Supplementary note: single-residue changes in a nanobody modelled against a Triticum terpene synthase N-terminal domain

The binder covers a mostly helical surface of the target, the terpene synthase N-terminal domain-containing protein from Triticum. This surface combines a greasy patch of leucine and valine side chains with a polar loop and several charged residues at its edges. The binder is a nanobody that meets it with all three of its variable loops (CDR1, CDR2 and CDR3) and part of its framework. No laboratory measurement was made: structures and effects alike were computed, each effect being called from a structure prediction model's confidence in the interface. Each candidate was compared with the current lead, which was replaced only when a change was predicted to improve binding.

Target sequence: MKTRRDKLKKDVLLLFKTCTNNLDRMTLVDVVQRLGIEHLFEEQTATALTDIHRSEFNSSNLHDVSLRFRLLREHGLWVSPGIHIHI
Starting binder sequence: DVQLVESGGGLVQPGGSLRLSCAASESTLSSYMMAWYRQGPGEQRELVAVINTDGKALYADSVKGRFTISRDNAKNMVYLLMSNLRPEDTAVYYCNRLLLGPWGQGTQVTVSS

Here is the predicted structure of the unmutated complex.
């Protein structure tokens, strides 16, 4: 049991270190949430979300835009309601 | 849904080399962070190497300096070049988009004298 958690934690920390863009960061934070292990990575998640929040996000992919919005709101980061999405 | 097919495994002597390949038929791999995992006999699956969408790679300590992950976006392929192979590298190797699956059948690598 302890070894399994330690191995998973090591693997996820490596994944966080590999992220160099906000799509990777958003995807990884979403994965950590869906696996139910976000509480083990609070520092990494907070850092990733800060980077996501501060950076300009240019995407025509509605899924990516919606994911960014959800993640930021869920973690108490202010998101402008003036985002325009052409349908 | 993405179907991932691993290939290139085989039997190799200690100190030998192999190149594993990962192909997808339904989506472009270039849009995803990709990873190689391995599962030894009676062991849990473990992360071996990861390459992000910008081409940056990181490795587990156990393989650092011996393995190289790469991608060829034009061919929609991800590779794992394994060098200086050791008996403890014996495992089924899987490629995947992070930890969420779906998992392929994998490709067996056996390092034995």
């Amino acid at each position: 049991m302890k070894t399994r958690r330690d191995k998973l934690k090591k693997d996820v920390l490596l994944l966080f270190k590999t992220c160099t863009n906000n799509l990777d960061r958003m995807t990884l934070v979403d994965v950590v949430q869906r696996l139910g292990i976000e509480h083990l990575f609070e520092e990494q998640t907070a850092t990733a979300l800060t980077d996501i929040h501060r950076s300009e996000f240019n995407s025509s992919n509605l899924h990516d835009v919606s994911l960014r919005f959800r993640l930021l709101r869920e973690h108490g980061l202010w998101v402008s309601p003036g985002i325009h999405i052409h349908i | 849904d993405v179907q991932l097919v691993e290939s290139g495994g085989g039997l190799v002597q200690p100190g030998g080399s192999l190149r594993l390949s990962c192909a997808a038929s339904e989506s472009t791999l270039s849009s995803y962070m990709m990873a190689w995992y391995r599962q030894g006999p009676g062991e849990q699956r473990e992360l071996v190497a990861v390459i992000n969408t910008d081409g940056k790679a990181l490795y587990a300590d156990s393989v650092k300096g011996r393995f190289t992950i790469s991608r060829d976006n034009a061919k929609n392929m991800v590779y794992l070049l394994m060098s200086n192979l050791r008996p403890e590298d014996t495992a089924v190797y899987y490629c995947n988009r992070l930890l969420l699956g779906p998992w392929g059948q994998g490709t067996q690598v056996t390092v034995s004298s």

Residues are numbered sequentially along each chain. In the starting model, binder Met33 (CDR1) packed on target Cys19 and Asp24. In CDR2, Val50 and Leu58 lay on the helix ending near target Thr18, while Asn52, Thr53 and Asp54 hydrogen-bonded around target Thr18 to Asp24. In CDR3, Leu98, Leu99 and Leu100 met target Leu15, Leu35 and Val31, respectively. Framework residues Gln44, Glu46 and Leu47 reached target Arg4, Lys7, Asp11, Leu14 and Leu15.

1. The first candidate carried Val50His, in CDR2. Val50 had packed on target Leu15 and Thr18. The change was predicted to lower the binder's affinity, and the starting design remained the current lead. The histidine could not be placed with confidence. Its larger, more polar ring probably suited this snug, largely nonpolar contact less well than valine.

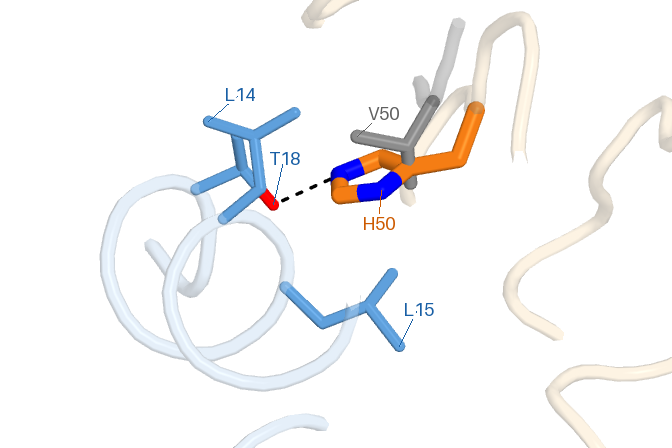
Close-up of Val50His near target Leu14, Leu15 and Thr18, with the old side chain in gray, the new one in orange and the target in blue. Each close-up shows one of several predicted models, with close polar atoms joined by dashes; the text counts only contacts that most of the models share.

2. Tyr59Phe removed a hydroxyl group at the edge of CDR2, where Tyr59 had made only slight contact with target Leu14. Tyr59Phe versus the current lead, in predicted binding: a tie, and the lead was kept. Phe59 had no steady contact with the target. The hydroxyl probably mattered little because the residue was peripheral to begin with.

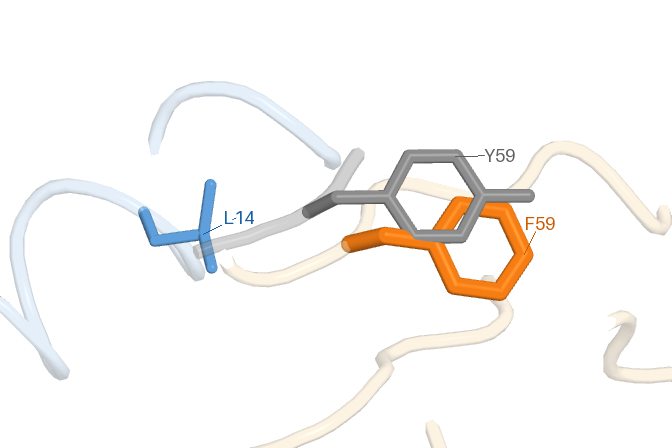
Close-up of Tyr59Phe near target Leu14.

3. Leu100Arg placed a positive charge in CDR3, where Leu100 had packed on target Val31. With this change made, the binder was expected to grip the target more loosely than the current lead did, so the lead stood. The position of the arginine was uncertain. A likely reason is that a long, charged side chain was a poor substitute for leucine against valine, with target Arg34 also nearby.

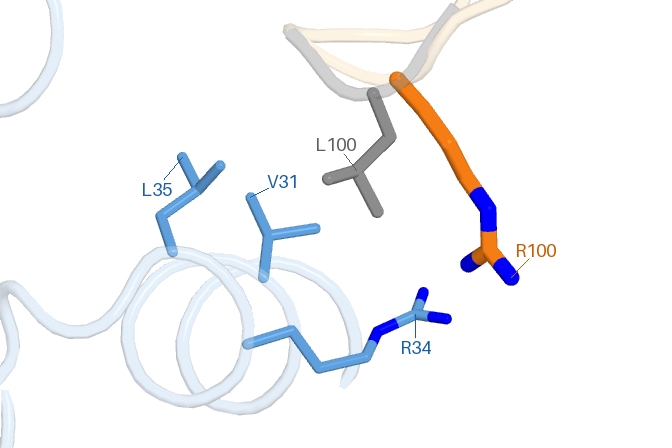
Close-up of Leu100Arg, laid onto the earlier design's pose, near target Val31, Arg34 and Leu35.

4. Val50Met returned to the CDR2 position that packed on target Leu15 and Thr18, this time with a nonpolar replacement. The Val50Met candidate was predicted to bind more weakly than the current lead, which was retained. Again the new side chain had no reliable placement. Since methionine is nonpolar, polarity alone cannot account for the losses seen here; both replacements were larger than valine, which suggests limited room.

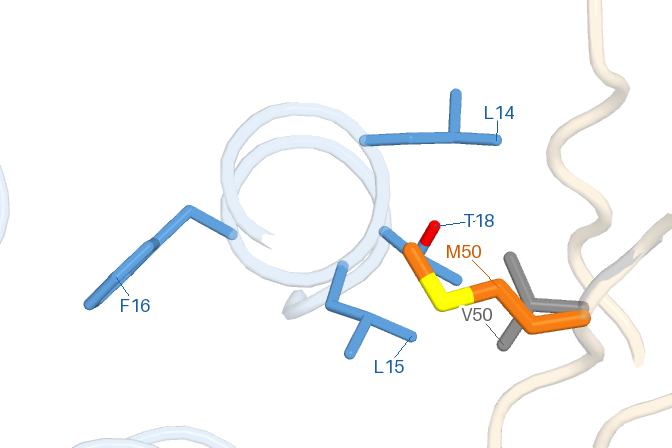
Close-up of Val50Met, laid onto the earlier design's pose, near target Leu14, Leu15, Phe16 and Thr18.

5. Met33Tyr altered CDR1, where Met33 had packed on target Cys19 and Asp24. Were the binder to take on this change, the predicted result would be a loss of binding; the current lead was unchanged. The model gave no trustworthy position for Tyr33. The bulkier, more rigid aromatic ring may have fitted less easily than the flexible methionine.

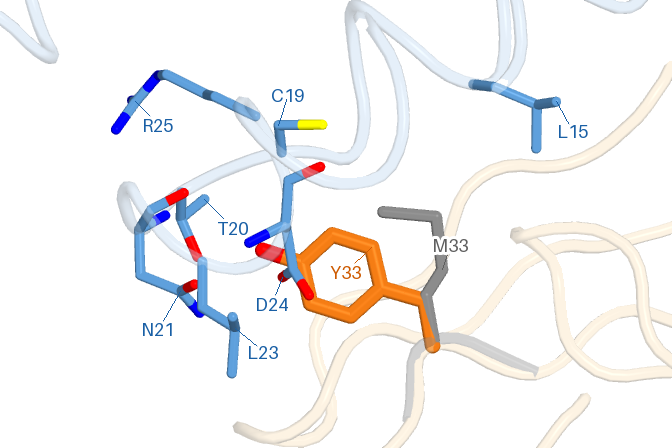
Close-up of Met33Tyr, laid onto the earlier design's pose, near target Leu15, Cys19, Thr20, Asn21, Leu23, Asp24 and Arg25.

6. Leu99Met exchanged one nonpolar CDR3 side chain for another. Leu99 had packed on target Leu35 alone. The change was predicted to raise affinity, and the candidate became the current lead. Met99 packed on target Leu8, Leu15 and Leu35. Its longer, flexible, nonpolar side chain probably allowed it to reach more of the greasy patch.

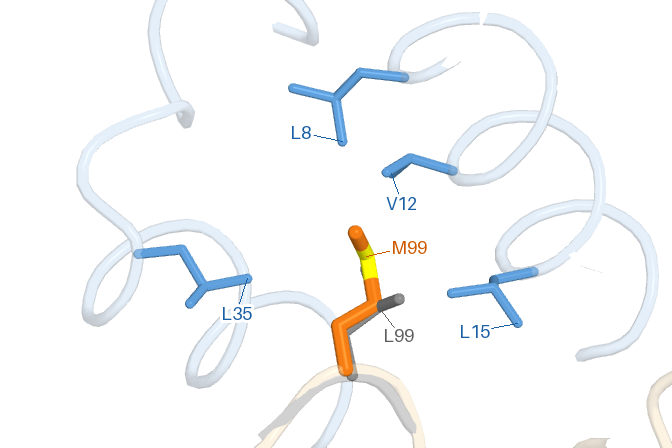
Close-up of Leu99Met near target Leu8, Val12, Leu15 and Leu35.

7. Thr53Ser removed one methyl group in CDR2. Thr53 had hydrogen-bonded to target Asn21 and Asp24, with a further hydrogen bond from its backbone to Asp24, and had packed on Asp24. Thr53Ser versus the current lead, in modelled binding: advantage to the lead, which was kept. Ser53 held only the hydrogen bond to Asn21, and the whole pose shifted. The missing methyl may have weakened the packing that kept this loop beside Asp24.

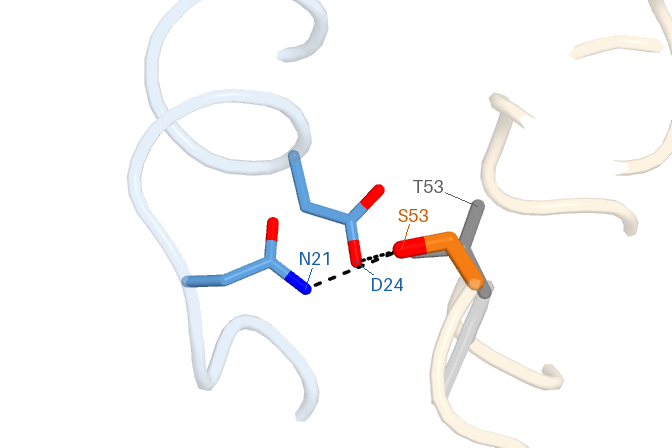
Close-up of Thr53Ser near target Asn21 and Asp24.

8. Asp54Leu replaced an acidic CDR2 residue that had hydrogen-bonded to target Thr20 and Asn21. Once it was made, the binder was predicted to hold the target far more loosely than the current lead did, and the lead stayed in place. Leu54 could not be positioned confidently. Leucine's side chain cannot form hydrogen bonds, so it probably left these polar loop residues without a partner.

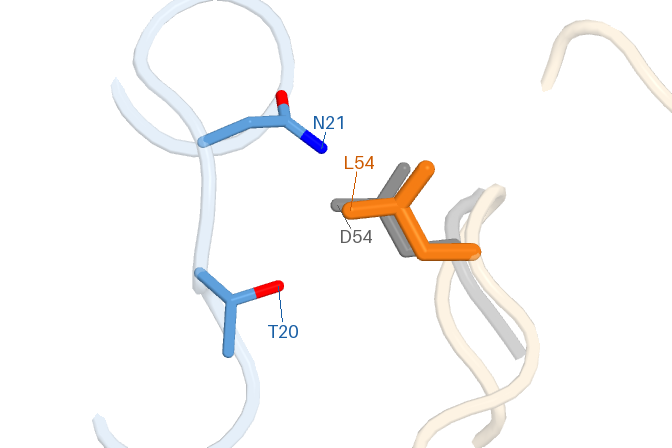
Close-up of Asp54Leu, laid onto the earlier design's pose, near target Thr20 and Asn21.

9. Met33Leu made a modest nonpolar exchange in CDR1. In the current lead, Met33 packed on target Thr18, Cys19 and Asp24. The Met33Leu candidate was predicted to bind much more weakly, and the lead was retained. The placement of Leu33 was unreliable. Leucine is shorter and less flexible than methionine, which may have contributed, but the contacts do not explain so large a drop.

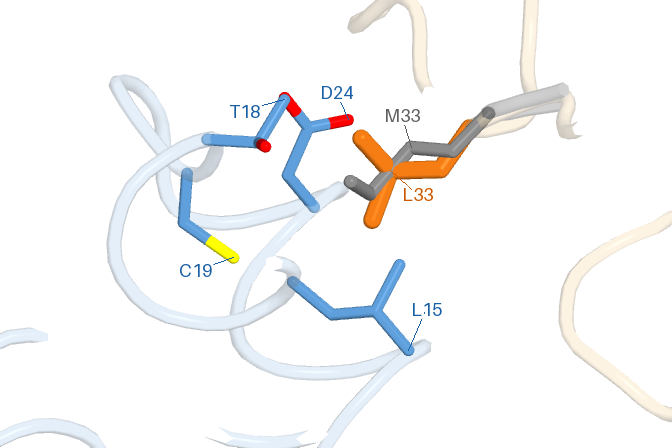
Close-up of Met33Leu near target Leu15, Thr18, Cys19 and Asp24.

10. Leu98Thr put a smaller, more polar residue in CDR3, where Leu98 had packed on target Leu15, Leu28 and Val31. Were the binder to take on this change, the computed result would be an improvement in binding; the candidate became the current lead. Thr98 itself made only slight contact with Leu15 and Val31. Elsewhere, binder Asn52 gained a hydrogen bond to target Asp24, and Leu100 now packed on Arg34. The benefit therefore probably came from these neighbors rather than from threonine's own contacts.

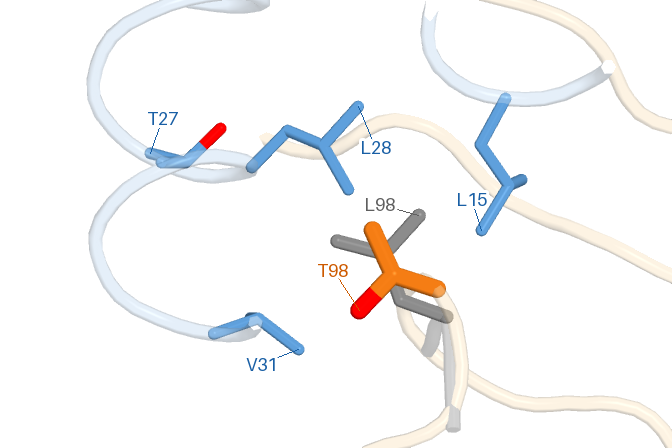
Close-up of Leu98Thr near target Leu15, Thr27, Leu28 and Val31.

11. Leu100Val shortened the CDR3 side chain that, in the current lead, packed on target Val31, Arg34 and Leu35. The change was predicted to leave affinity about the same, and the lead was kept. Val100 still packed on Arg34 and Leu35. Binder Tyr32, Met33 and Arg97 gained contacts with target Leu23, Asp24 and Thr27, while Asn52, Thr53 and Asp54 each lost a hydrogen bond. These gains and losses may have offset one another.

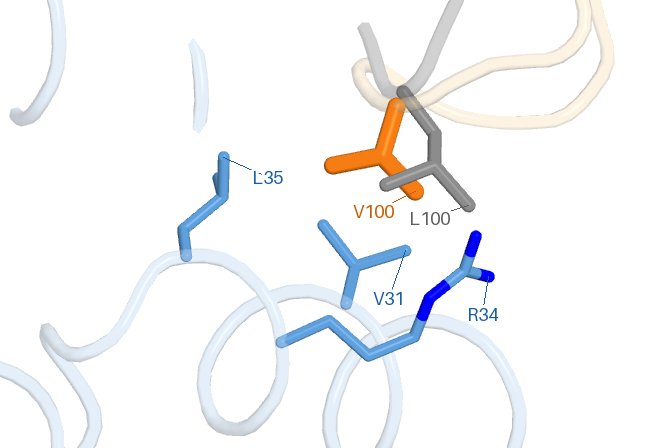
Close-up of Leu100Val near target Val31, Arg34 and Leu35.

12. Leu58Asn introduced a polar amide in CDR2, where Leu58 had packed on target Leu14, Lys17 and Thr18. Leu58Asn versus the current lead, in predicted binding: advantage to the variant, which became the new lead. Asn58 kept its packing on Leu14 and formed a hydrogen bond to Thr18. That polar contact probably outweighed the lost packing on Lys17.

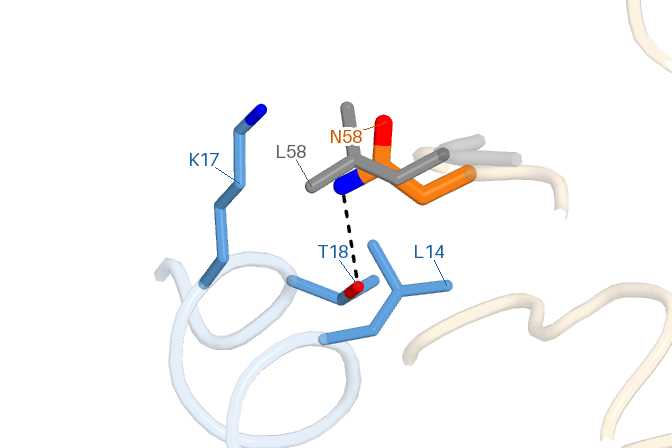
Close-up of Leu58Asn near target Leu14, Lys17 and Thr18.

13. Leu100Phe tested an aromatic ring in CDR3, where Leu100 now packed on target Val31 and Arg34. With it, the binder was expected to grip the target more loosely than the current lead did, so the lead remained. Phe100 packed on Arg34 and Leu35 but no longer on Val31. Binder Asp61 gained a salt bridge with target Lys10, yet Met33 lost Leu28 and Asn52 lost its contacts with Asp24. The bulky ring probably disturbed the surrounding fit.

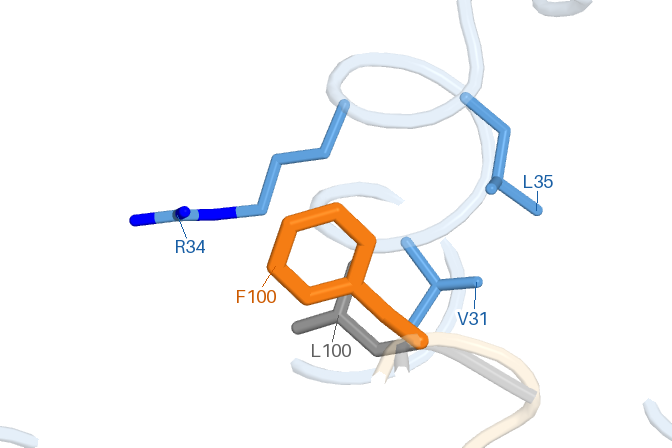
Close-up of Leu100Phe near target Val31, Arg34 and Leu35.

14. Ser31Trp put a large aromatic residue in CDR1, where Ser31 had only grazed target Leu23, Thr27, Asn61 and Asp64. The Ser31Trp candidate and the current lead were predicted to bind about equally, and the lead was kept. Trp31 packed on target His63. One added contact at the rim seems to have counted for little.

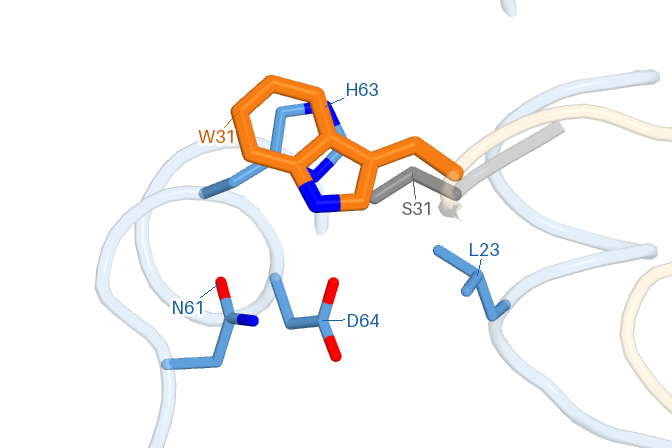
Close-up of Ser31Trp near target Leu23, Asn61, His63 and Asp64.

15. Thr98Leu restored leucine in CDR3, where Thr98 packed on target Val31. Were the binder to take on this change, the predicted result would be essentially no change in binding; the lead stood. Leu98 packed on Thr27, Leu28 and Val31, and binder Tyr32 gained packing on Thr27. The extra nonpolar contact brought no predicted gain, so the preference for threonine seen earlier appears to depend on the surrounding sequence.

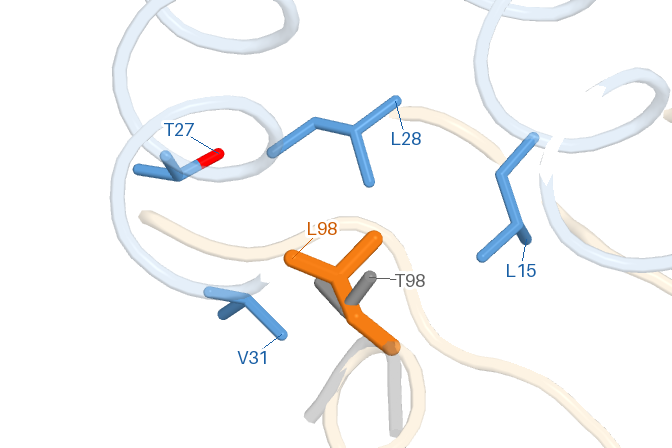
Close-up of Thr98Leu near target Leu15, Thr27, Leu28 and Val31.

16. Tyr32Glu exchanged an aromatic CDR1 residue, which had lightly touched target Thr27, for an acidic one. The change was predicted to lower affinity, and the current lead was retained. Glu32 made no steady contact. Binder Lys56 gained a hydrogen bond to the backbone of target Lys17, but Met33 lost Leu28 and Asn52 lost Asp24. Losing the ring and adding a negative charge probably unsettled the neighboring contacts.

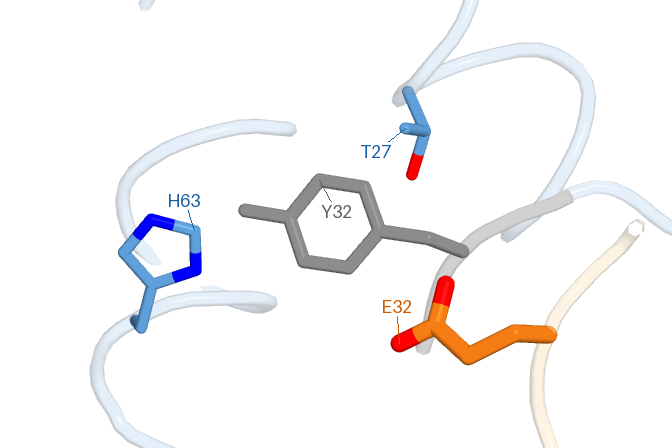
Close-up of Tyr32Glu near target Thr27 and His63.

17. Leu100Pro placed a rigid residue in CDR3, where Leu100 packed on target Val31 and Arg34. Leu100Pro versus the current lead, in modelled binding: advantage to the lead, which was kept. Pro100 touched only Val31, and the contacts of Met33 with Leu28 and of Asn52 with Asp24 were lost again. Proline's shorter reach and stiffer backbone probably both counted against it.

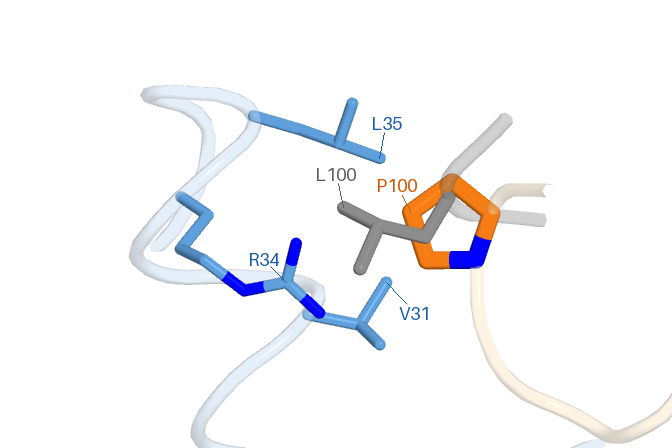
Close-up of Leu100Pro near target Val31, Arg34 and Leu35.

The overall best design was the starting nanobody with Leu58Asn/Leu98Thr/Leu99Met. It was predicted to bind far better than the start, with moderate confidence in the modelled interface.

Final binder sequence: DVQLVESGGGLVQPGGSLRLSCAASESTLSSYMMAWYRQGPGEQRELVAVINTDGKANYADSVKGRFTISRDNAKNMVYLLMSNLRPEDTAVYYCNRTMLGPWGQGTQVTVSS

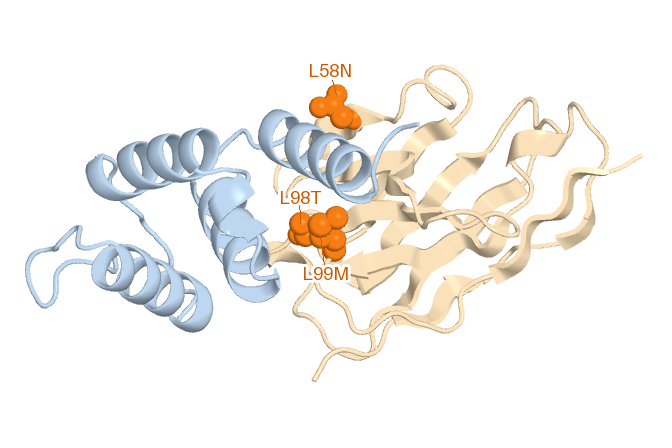
The whole final complex, with the target in pale blue, the binder in pale orange and the side chains that differ from the start as orange spheres.

What this target wanted from a binder, as far as the predictions show, was a compact nonpolar center beside a well-kept polar loop. At position 50, they favored small valine against target Leu15 and Thr18, and disfavored larger histidine and methionine. At position 33, they favored methionine over tyrosine and leucine, although the reason leucine fared so badly remains unclear. Position 99 favored a long, flexible, nonpolar side chain that spreads across target Leu8, Val12, Leu15 and Leu35. Position 100 favored leucine or valine near Val31 and Arg34; arginine, phenylalanine and proline were all predicted to weaken binding.

Around target Thr18 to Asp24, the predictions favored side chains that form hydrogen bonds: aspartate at 54, threonine rather than serine at 53, and asparagine at 58. Asn52 was never changed, but its contacts with Asp24 disappeared in several weaker candidates, so it seems worth preserving. Position 98 was more tolerant: threonine helped in one context, yet leucine was its equal in a later one. At the rim, Ser31 and Tyr59 could be changed with little predicted effect, whereas a negative charge at 32 was best avoided.